Predicted binder mutations on the helical face of a rhodanese domain protein

A tryptophan stands out on the surface in question, set in a helix beside an isoleucine and a lysine, with a tyrosine just before it. Around them lie a proline-leucine pair, a phenylalanine, an arginine and an acidic residue, so the site mixes greasy patches with charge. It belongs to a rhodanese domain-containing protein from Candidatus Marsarchaeota, and the binder is a 64-residue minibinder. Every structure and every outcome described here was computed, and none was measured.

Target sequence: MSTFEEVDPNFVRQKLNDPEFQIVDVRTPLEYQRYHIPGSILIPLQYIFDLVDLLDNGKKIIFVCEHGNRSAVACLQLSHLFKAAYNMSGGMQAWLKRGYEVEQGFDEKAYLWIKHLEKRGYVTGS
Starting binder sequence: SRERLVQIILREMVHEMQDLGFSQEQIDEFIEKFKEIAEKFSGSDEEMVLALMVWSTKFIEENQ

The two are predicted to dock like this:
Amino acid sequence: MSTFEEVDPNFVRQKLNDPEFQIVDVRTPLEYQRYHIPGSILIPLQYIFDLVDLLDNGKKIIFVCEHGNRSAVACLQLSHLFKAAYNMSGGMQAWLKRGYEVEQGFDEKAYLWIKHLEKRGYVTGS
Amino acid sequence: SRERLVQIILREMVHEMQDLGFSQEQIDEFIEKFKEIAEKFSGSDEEMVLALMVWSTKFIEENQ
């Protein structure tokens, strides 16, 4: 049995301003800046397993990627850490197909992962 | 440190360029310009991170 639920973009859209939910985009910075769900936090998938303390484990979490596959990986590995976990089926492509509003570019939510990696002493020497 | 922030961003952007099929010549040009911007930046670390991310994604999109 999966410890997370598959949800459609309509479910996620209804939660945009719900303080019990946090929306985490696991795509790349290039993908995120082109369009993203309003209020979503960017944490690329390759780093998220080391950065879970950026997230509030007392809340419900929605993982999002471009097509729903990368975010399902995040759900499979991380859902047990949160009050409840959800994968947005079809990802941002499904969100866009429904015509839902997006934001573009970068704000503080787009670079928290960089600051956190730096605090942990992350280096690129390999 | 500021240098660590710069290296984290650079590594990510270069990786994205490699995945997108940029030539090594294009990546070398990116690195040179990226480092110049980082070295000359006079704002806070947070302002620098934003500036580098914005410039990098614009460079990549303009050169695809």

In the starting model, two binder helices did most of the work. Helix 1 ran along the target's Ile114, Glu118 and Tyr122, with Arg4 paired to Glu118. Helix 3 covered the target's Leu30, Phe106 and Tyr111, with Glu61 paired to Arg34. Each mutant below was compared with the running best, which at first was this starting design.

The first mutant carried p.Glu12Gln, in helix 1. Glu12 lay against the target's Pro29 and Trp113 and hydrogen-bonded to Gln46 and Tyr47. The mutant was expected to be a stronger binder and became the running best. Gln12 kept its contact with Pro29 and Trp113 but lost both hydrogen bonds, so the negative charge was probably a burden beside these uncharged residues.

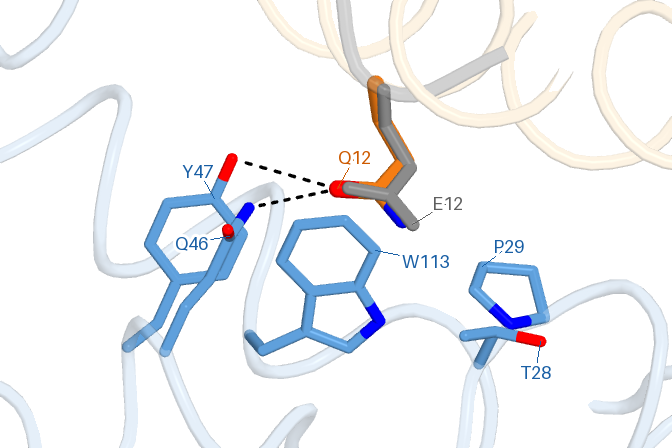
Close-up of p.Glu12Gln with target residues Thr28, Pro29, Gln46, Tyr47 and Trp113; the old side chain is gray, the new one orange and the target's residues blue. Only one of the repeated predictions is pictured each time, with dashes for its possible hydrogen bonds; a bond that most other predictions lack is treated as absent in the text.

Next came p.Glu61Leu, near the end of helix 3, where Glu61 hydrogen-bonded to the target's Gln33 and formed a salt bridge with its Arg34. The modelled interaction got much weaker, and the running best stood. No reliable placement of the mutant emerged, so its contacts cannot be read. Leucine can offer neither charge nor hydrogen bond to these two polar residues, which is the likely problem.

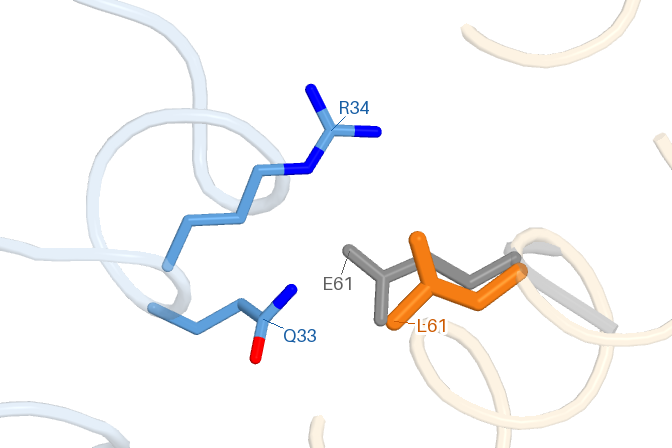
Close-up of p.Glu61Leu, laid onto the earlier design's pose, with target residues Gln33 and Arg34.

A double mutant then combined p.Met13Phe in helix 1, where Met13 touched the target's Pro29, with p.Leu50Phe in helix 3, where Leu50 touched Phe106. It scored level with the running best, which was kept. Both phenylalanines held the contacts of the residues they replaced, plausibly because one greasy side chain had simply been exchanged for another.

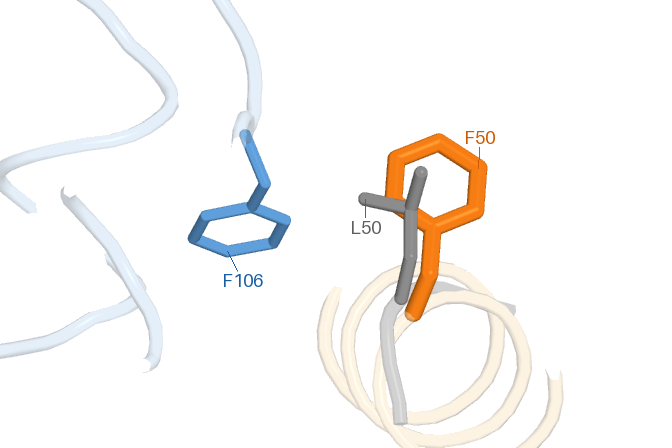
Close-up of p.Leu50Phe with target residue Phe106.

The mutation p.Gln64Glu changed the binder's last residue, which only just reached the target's Arg34. The predicted binding was essentially unchanged, and the mutant was not carried forward. Glu64 did form a salt bridge with Arg34, but that arginine was already paired with the binder's Glu61, so a second acid may have added little.

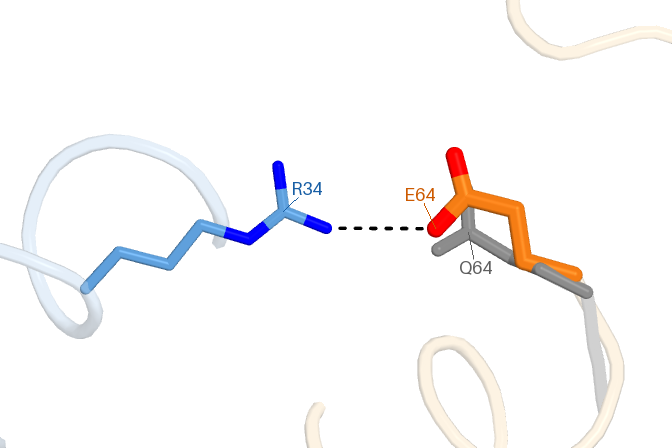
Close-up of p.Gln64Glu with target residue Arg34.

Two neighbors in helix 3 changed together in p.Thr57Ser and p.Glu61Asp. Thr57 sat against the target's Leu30, Gln33 and Phe106, while Glu61 held Gln33 and Arg34. The mutant scored far below the running best, which stayed in place. Ser57 kept only Gln33, and Asp61 made little more than glancing contact with Gln33 and Arg34. Both new side chains are one carbon shorter, which probably cost them reach, though the two effects cannot be separated.

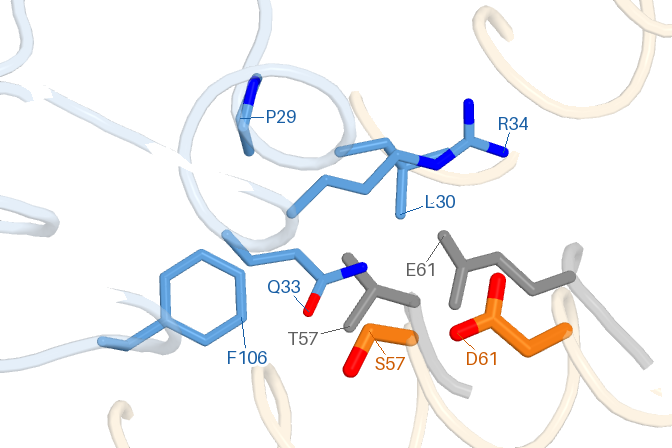
Close-up of p.Thr57Ser and p.Glu61Asp with target residues Pro29, Leu30, Gln33, Arg34 and Phe106.

In helix 1, p.Arg4Glu was paired with p.Glu16Ser. Arg4 formed a salt bridge with the target's Glu118 and also touched Gly121; Glu16 rested on Thr28 and Leu30. This mutant was expected to be a far weaker binder, and the running best held. It had no dependable modelled pose. Glu4 would set like charge against Glu118, a plausible cause, but the share due to Ser16 is unknown.

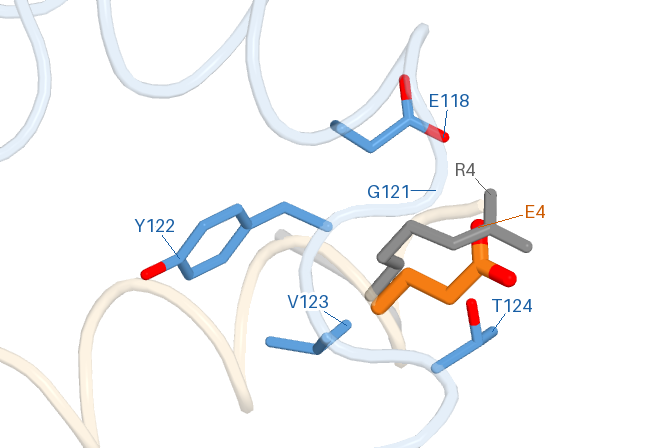
Close-up of p.Arg4Glu, laid onto the earlier design's pose, with target residues Glu118, Gly121, Tyr122, Val123 and Thr124.

The mutation p.Ile9Arg replaced a helix 1 residue that rested on the target's Ile114. The modelled interaction became much weaker, so Ile9 was retained. Again the model gave no trustworthy position for the new side chain. A charged arginine is probably a poor partner for the greasy Ile114.

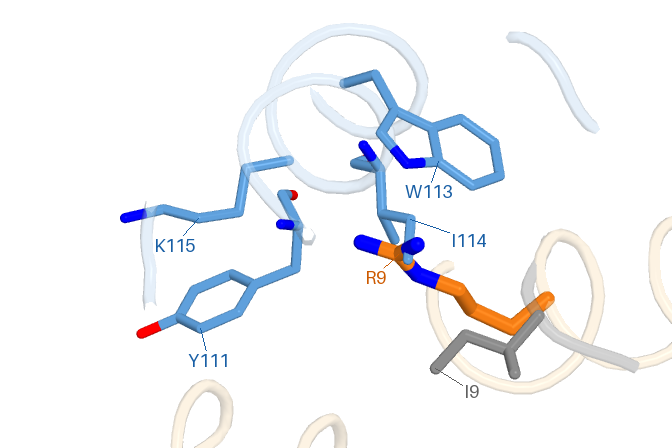
Close-up of p.Ile9Arg, laid onto the earlier design's pose, with target residues Tyr111, Trp113, Ile114 and Lys115.

At the start of helix 3, p.Glu46Asp shortened an acid that lay against the target's Tyr111. This mutant scored above the running best and replaced it. Asp46 now touched Lys115 and formed a salt bridge with it, and the binder's Leu5 also gained contact with Lys115. The shorter acid kept its negative charge and seems to have suited this lysine better.

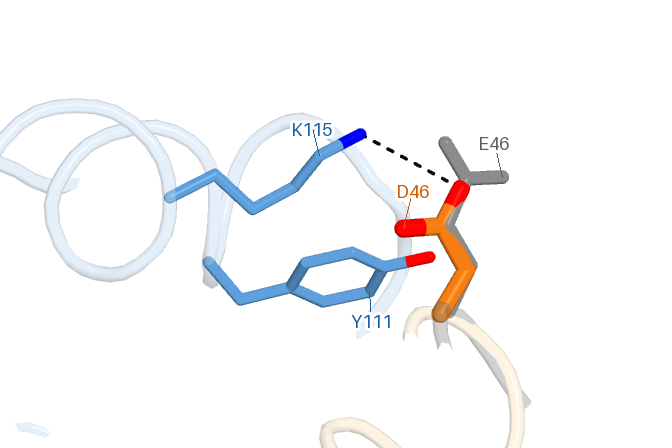
Close-up of p.Glu46Asp with target residues Tyr111 and Lys115.

The next mutant joined p.Arg11Gln in helix 1, where Arg11 touched the target's Val123, with p.Leu50Ile in helix 3, where Leu50 touched Phe106 and Tyr111. It was predicted to bind less well, and the running best remained. Gln11 gained hydrogen bonds to Tyr122 and to the backbone of Gly125, as well as contact with Thr124, while Ile50 kept Tyr111 but lost Phe106. That lost greasy contact may have outweighed the polar gains, but the pair was not tested apart.

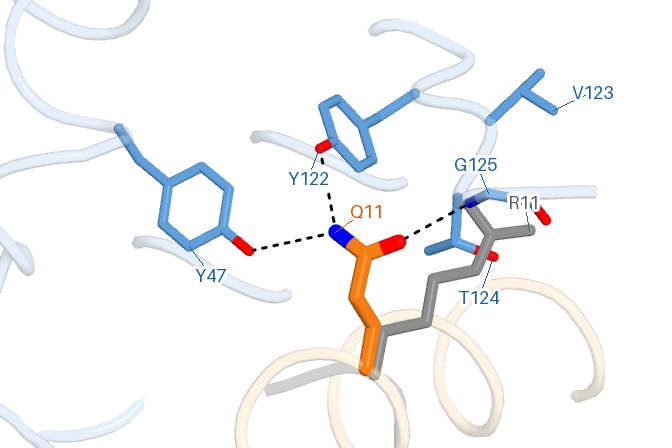
Close-up of p.Arg11Gln with target residues Tyr47, Tyr122, Val123, Thr124 and Gly125.

Position 11 changed again in p.Arg11His, this time with p.Met13Phe. Arg11 still touched the target's Val123, and Met13 its Pro29. The modelled interaction got stronger, and both mutations were carried forward. His11 moved to Thr124, Phe13 stayed on Pro29, and the binder's Arg4 regained a hydrogen bond to the backbone of Tyr122. An aromatic ring against proline is a favorable match, but the contacts do not show which mutation mattered.

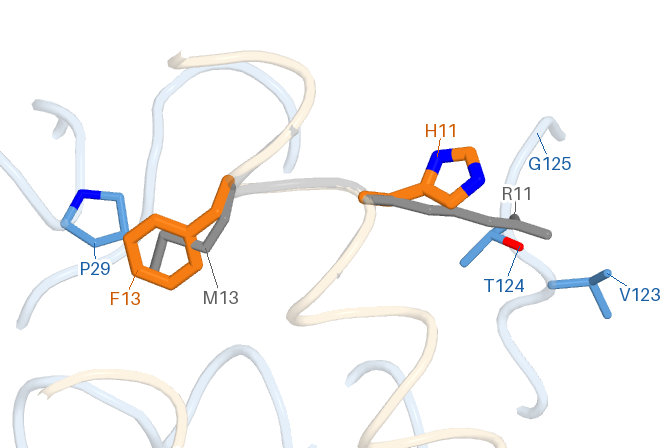
Close-up of p.Arg11His and p.Met13Phe with target residues Pro29, Val123, Thr124 and Gly125.

A further pair put p.Arg4Trp in helix 1 and p.Met53Ile in helix 3. Arg4 held the target's Glu118 by a salt bridge and reached the backbone of Tyr122; Met53 touched Pro29, Phe106, Tyr111 and Ile114. The mutant scored far below the running best and was dropped, with no credible pose for either new residue. Tryptophan cannot supply the positive charge that faced Glu118, a likely part of the loss, while the effect of Ile53 remains unresolved.

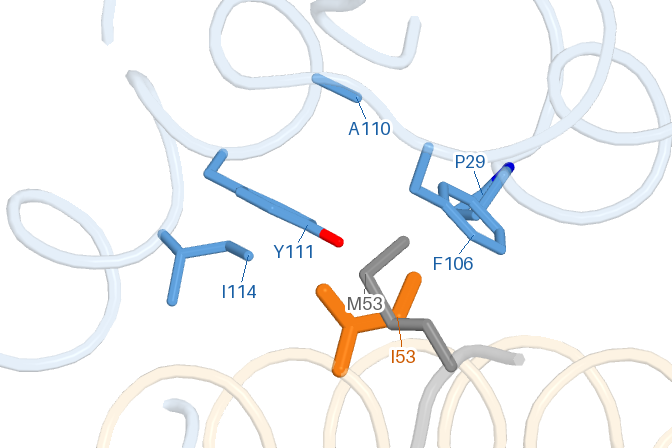
Close-up of p.Met53Ile with target residues Pro29, Phe106, Ala110, Tyr111 and Ile114.

Then p.Gln7Phe in helix 1 was combined with p.Val49Ala in helix 3. Gln7 came only marginally near the target's Thr124, whereas Val49 sat on Tyr111. The mutant was expected to be a much weaker binder, and the running best was unchanged. Neither Phe7 nor Ala49 held a lasting contact, and Leu5 lost Lys115. Alanine's small side chain probably left Tyr111 poorly covered, though Phe7 may also have done harm.

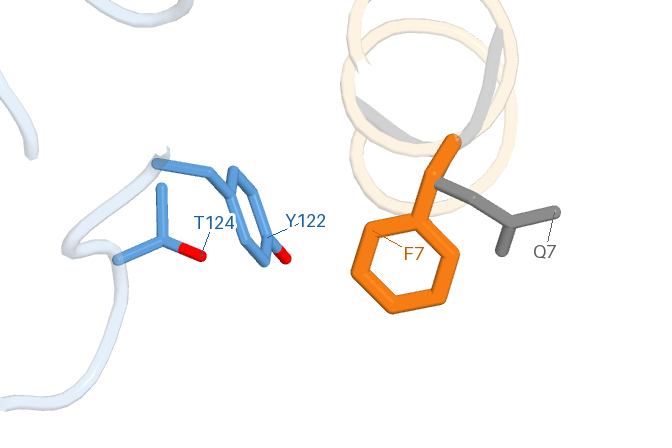
Close-up of p.Gln7Phe with target residues Tyr122 and Thr124.

The mutation p.Thr57Val returned to the helix 3 residue touching the target's Leu30, Gln33 and Phe106. It made no real difference to the predicted binding, and Thr57 was kept. Val57 preserved all three contacts, although Glu61 lost its salt bridge with Arg34. Valine is close to threonine in size, which probably explains why the exchange was tolerated.

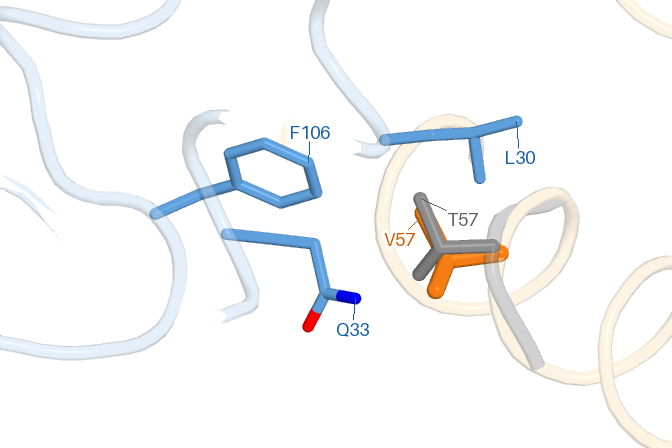
Close-up of p.Thr57Val with target residues Leu30, Gln33 and Phe106.

Position 12 was revisited with p.Gln12Val, alongside p.Ile37Lys in helix 2. Gln12 touched the target's Pro29 and Trp113; Ile37 had no stable target contact. The mutant came out even with the running best and was not adopted. Val12 kept Trp113 and exchanged Pro29 for Tyr47, while Lys37 still touched nothing. An uncharged side chain of either kind seems acceptable beside Trp113.

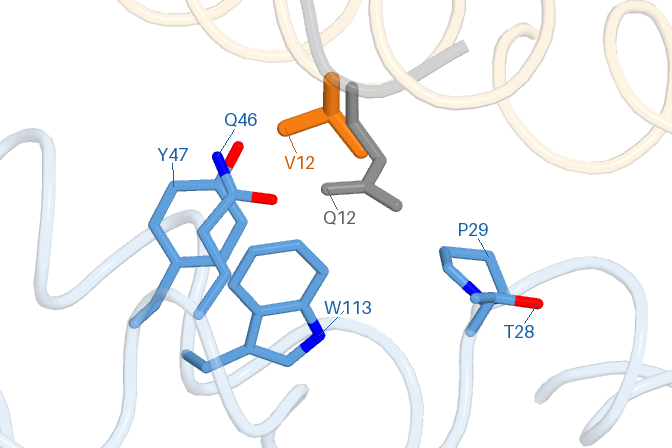
Close-up of p.Gln12Val with target residues Thr28, Pro29, Gln46, Tyr47 and Trp113.

Another double mutant joined p.His15Gln in helix 1 with p.Val49Ile in helix 3. His15 hardly met the target's Gln46, and Val49 sat on Tyr111. It was predicted to be a stronger binder and became the new running best. Gln15 hydrogen-bonded to Gln46, and Ile49 spread over Tyr111, Ile114 and Lys115. The larger greasy side chain probably helped, but Gln15 may share the credit.

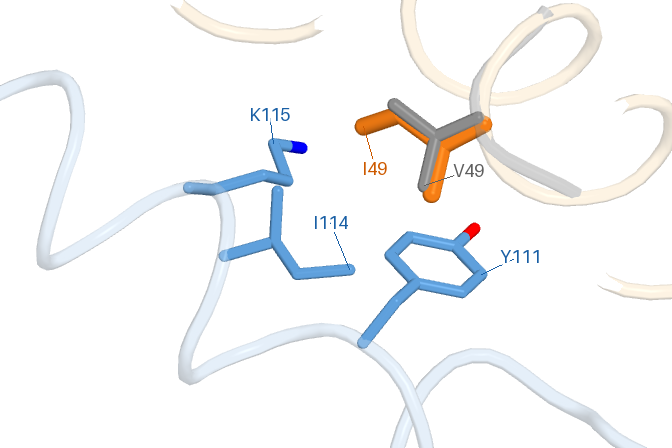
Close-up of p.Val49Ile with target residues Tyr111, Ile114 and Lys115.

The mutation p.Ser1Tyr changed the binder's first residue, whose backbone hydrogen-bonded to the target's Glu118. The modelled interaction got weaker, and Ser1 stayed. Tyr1 had no stable contact, and Arg4 lost its hydrogen bond to the backbone of Tyr122. The bulkier side chain may have disturbed this end of the helix.

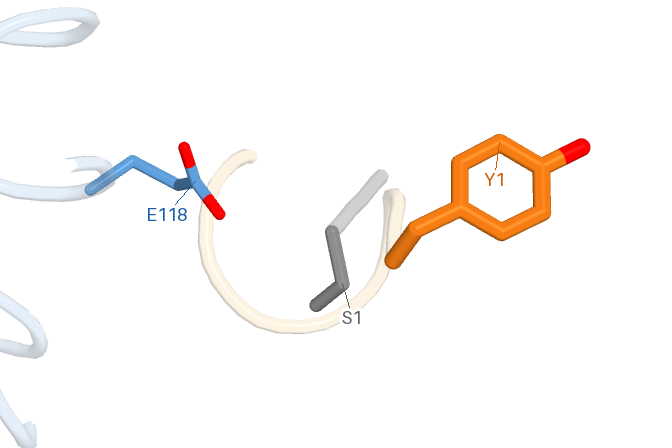
Close-up of p.Ser1Tyr with target residue Glu118.

The overall best was therefore the mutant with Gln15 and Ile49, which also carried Gln12, Asp46, His11 and Phe13. It was predicted to bind far more strongly than the starting design.

Final binder sequence: SRERLVQIILHQFVQEMQDLGFSQEQIDEFIEKFKEIAEKFSGSDDEMILALMVWSTKFIEENQ

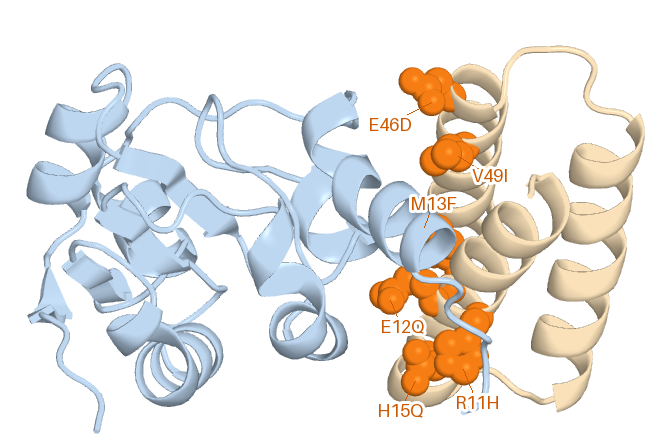
The whole final complex, with the target pale blue, the binder pale orange and the side chains that differ from the start shown as orange spheres.

For this target, the predictions favor a greasy core in which binder Ile9 meets Ile114, Leu50 and Met53 meet Phe106, and a branched, greasy residue at 49 covers Tyr111; isoleucine there looked promising and alanine poor, though both were tested in pairs. Position 57 wants a side chain the size of threonine or valine. Around that core, charge should be matched: a positive Arg4 for Glu118, a short acid at 46 for Lys115, and a full-length glutamate at 61 for Gln33 and Arg34. Position 12, beside Trp113, does better uncharged. His11 with Phe13, and Gln15 facing Gln46, are reasonable choices whose separate worth is unsettled. The predictions advise against arginine at 9, leucine at 61 and tyrosine at 1, and they give reason for caution about losing the positive charge at 4 or shortening 57 and 61 together. An extra acid at 64 brought no predicted benefit.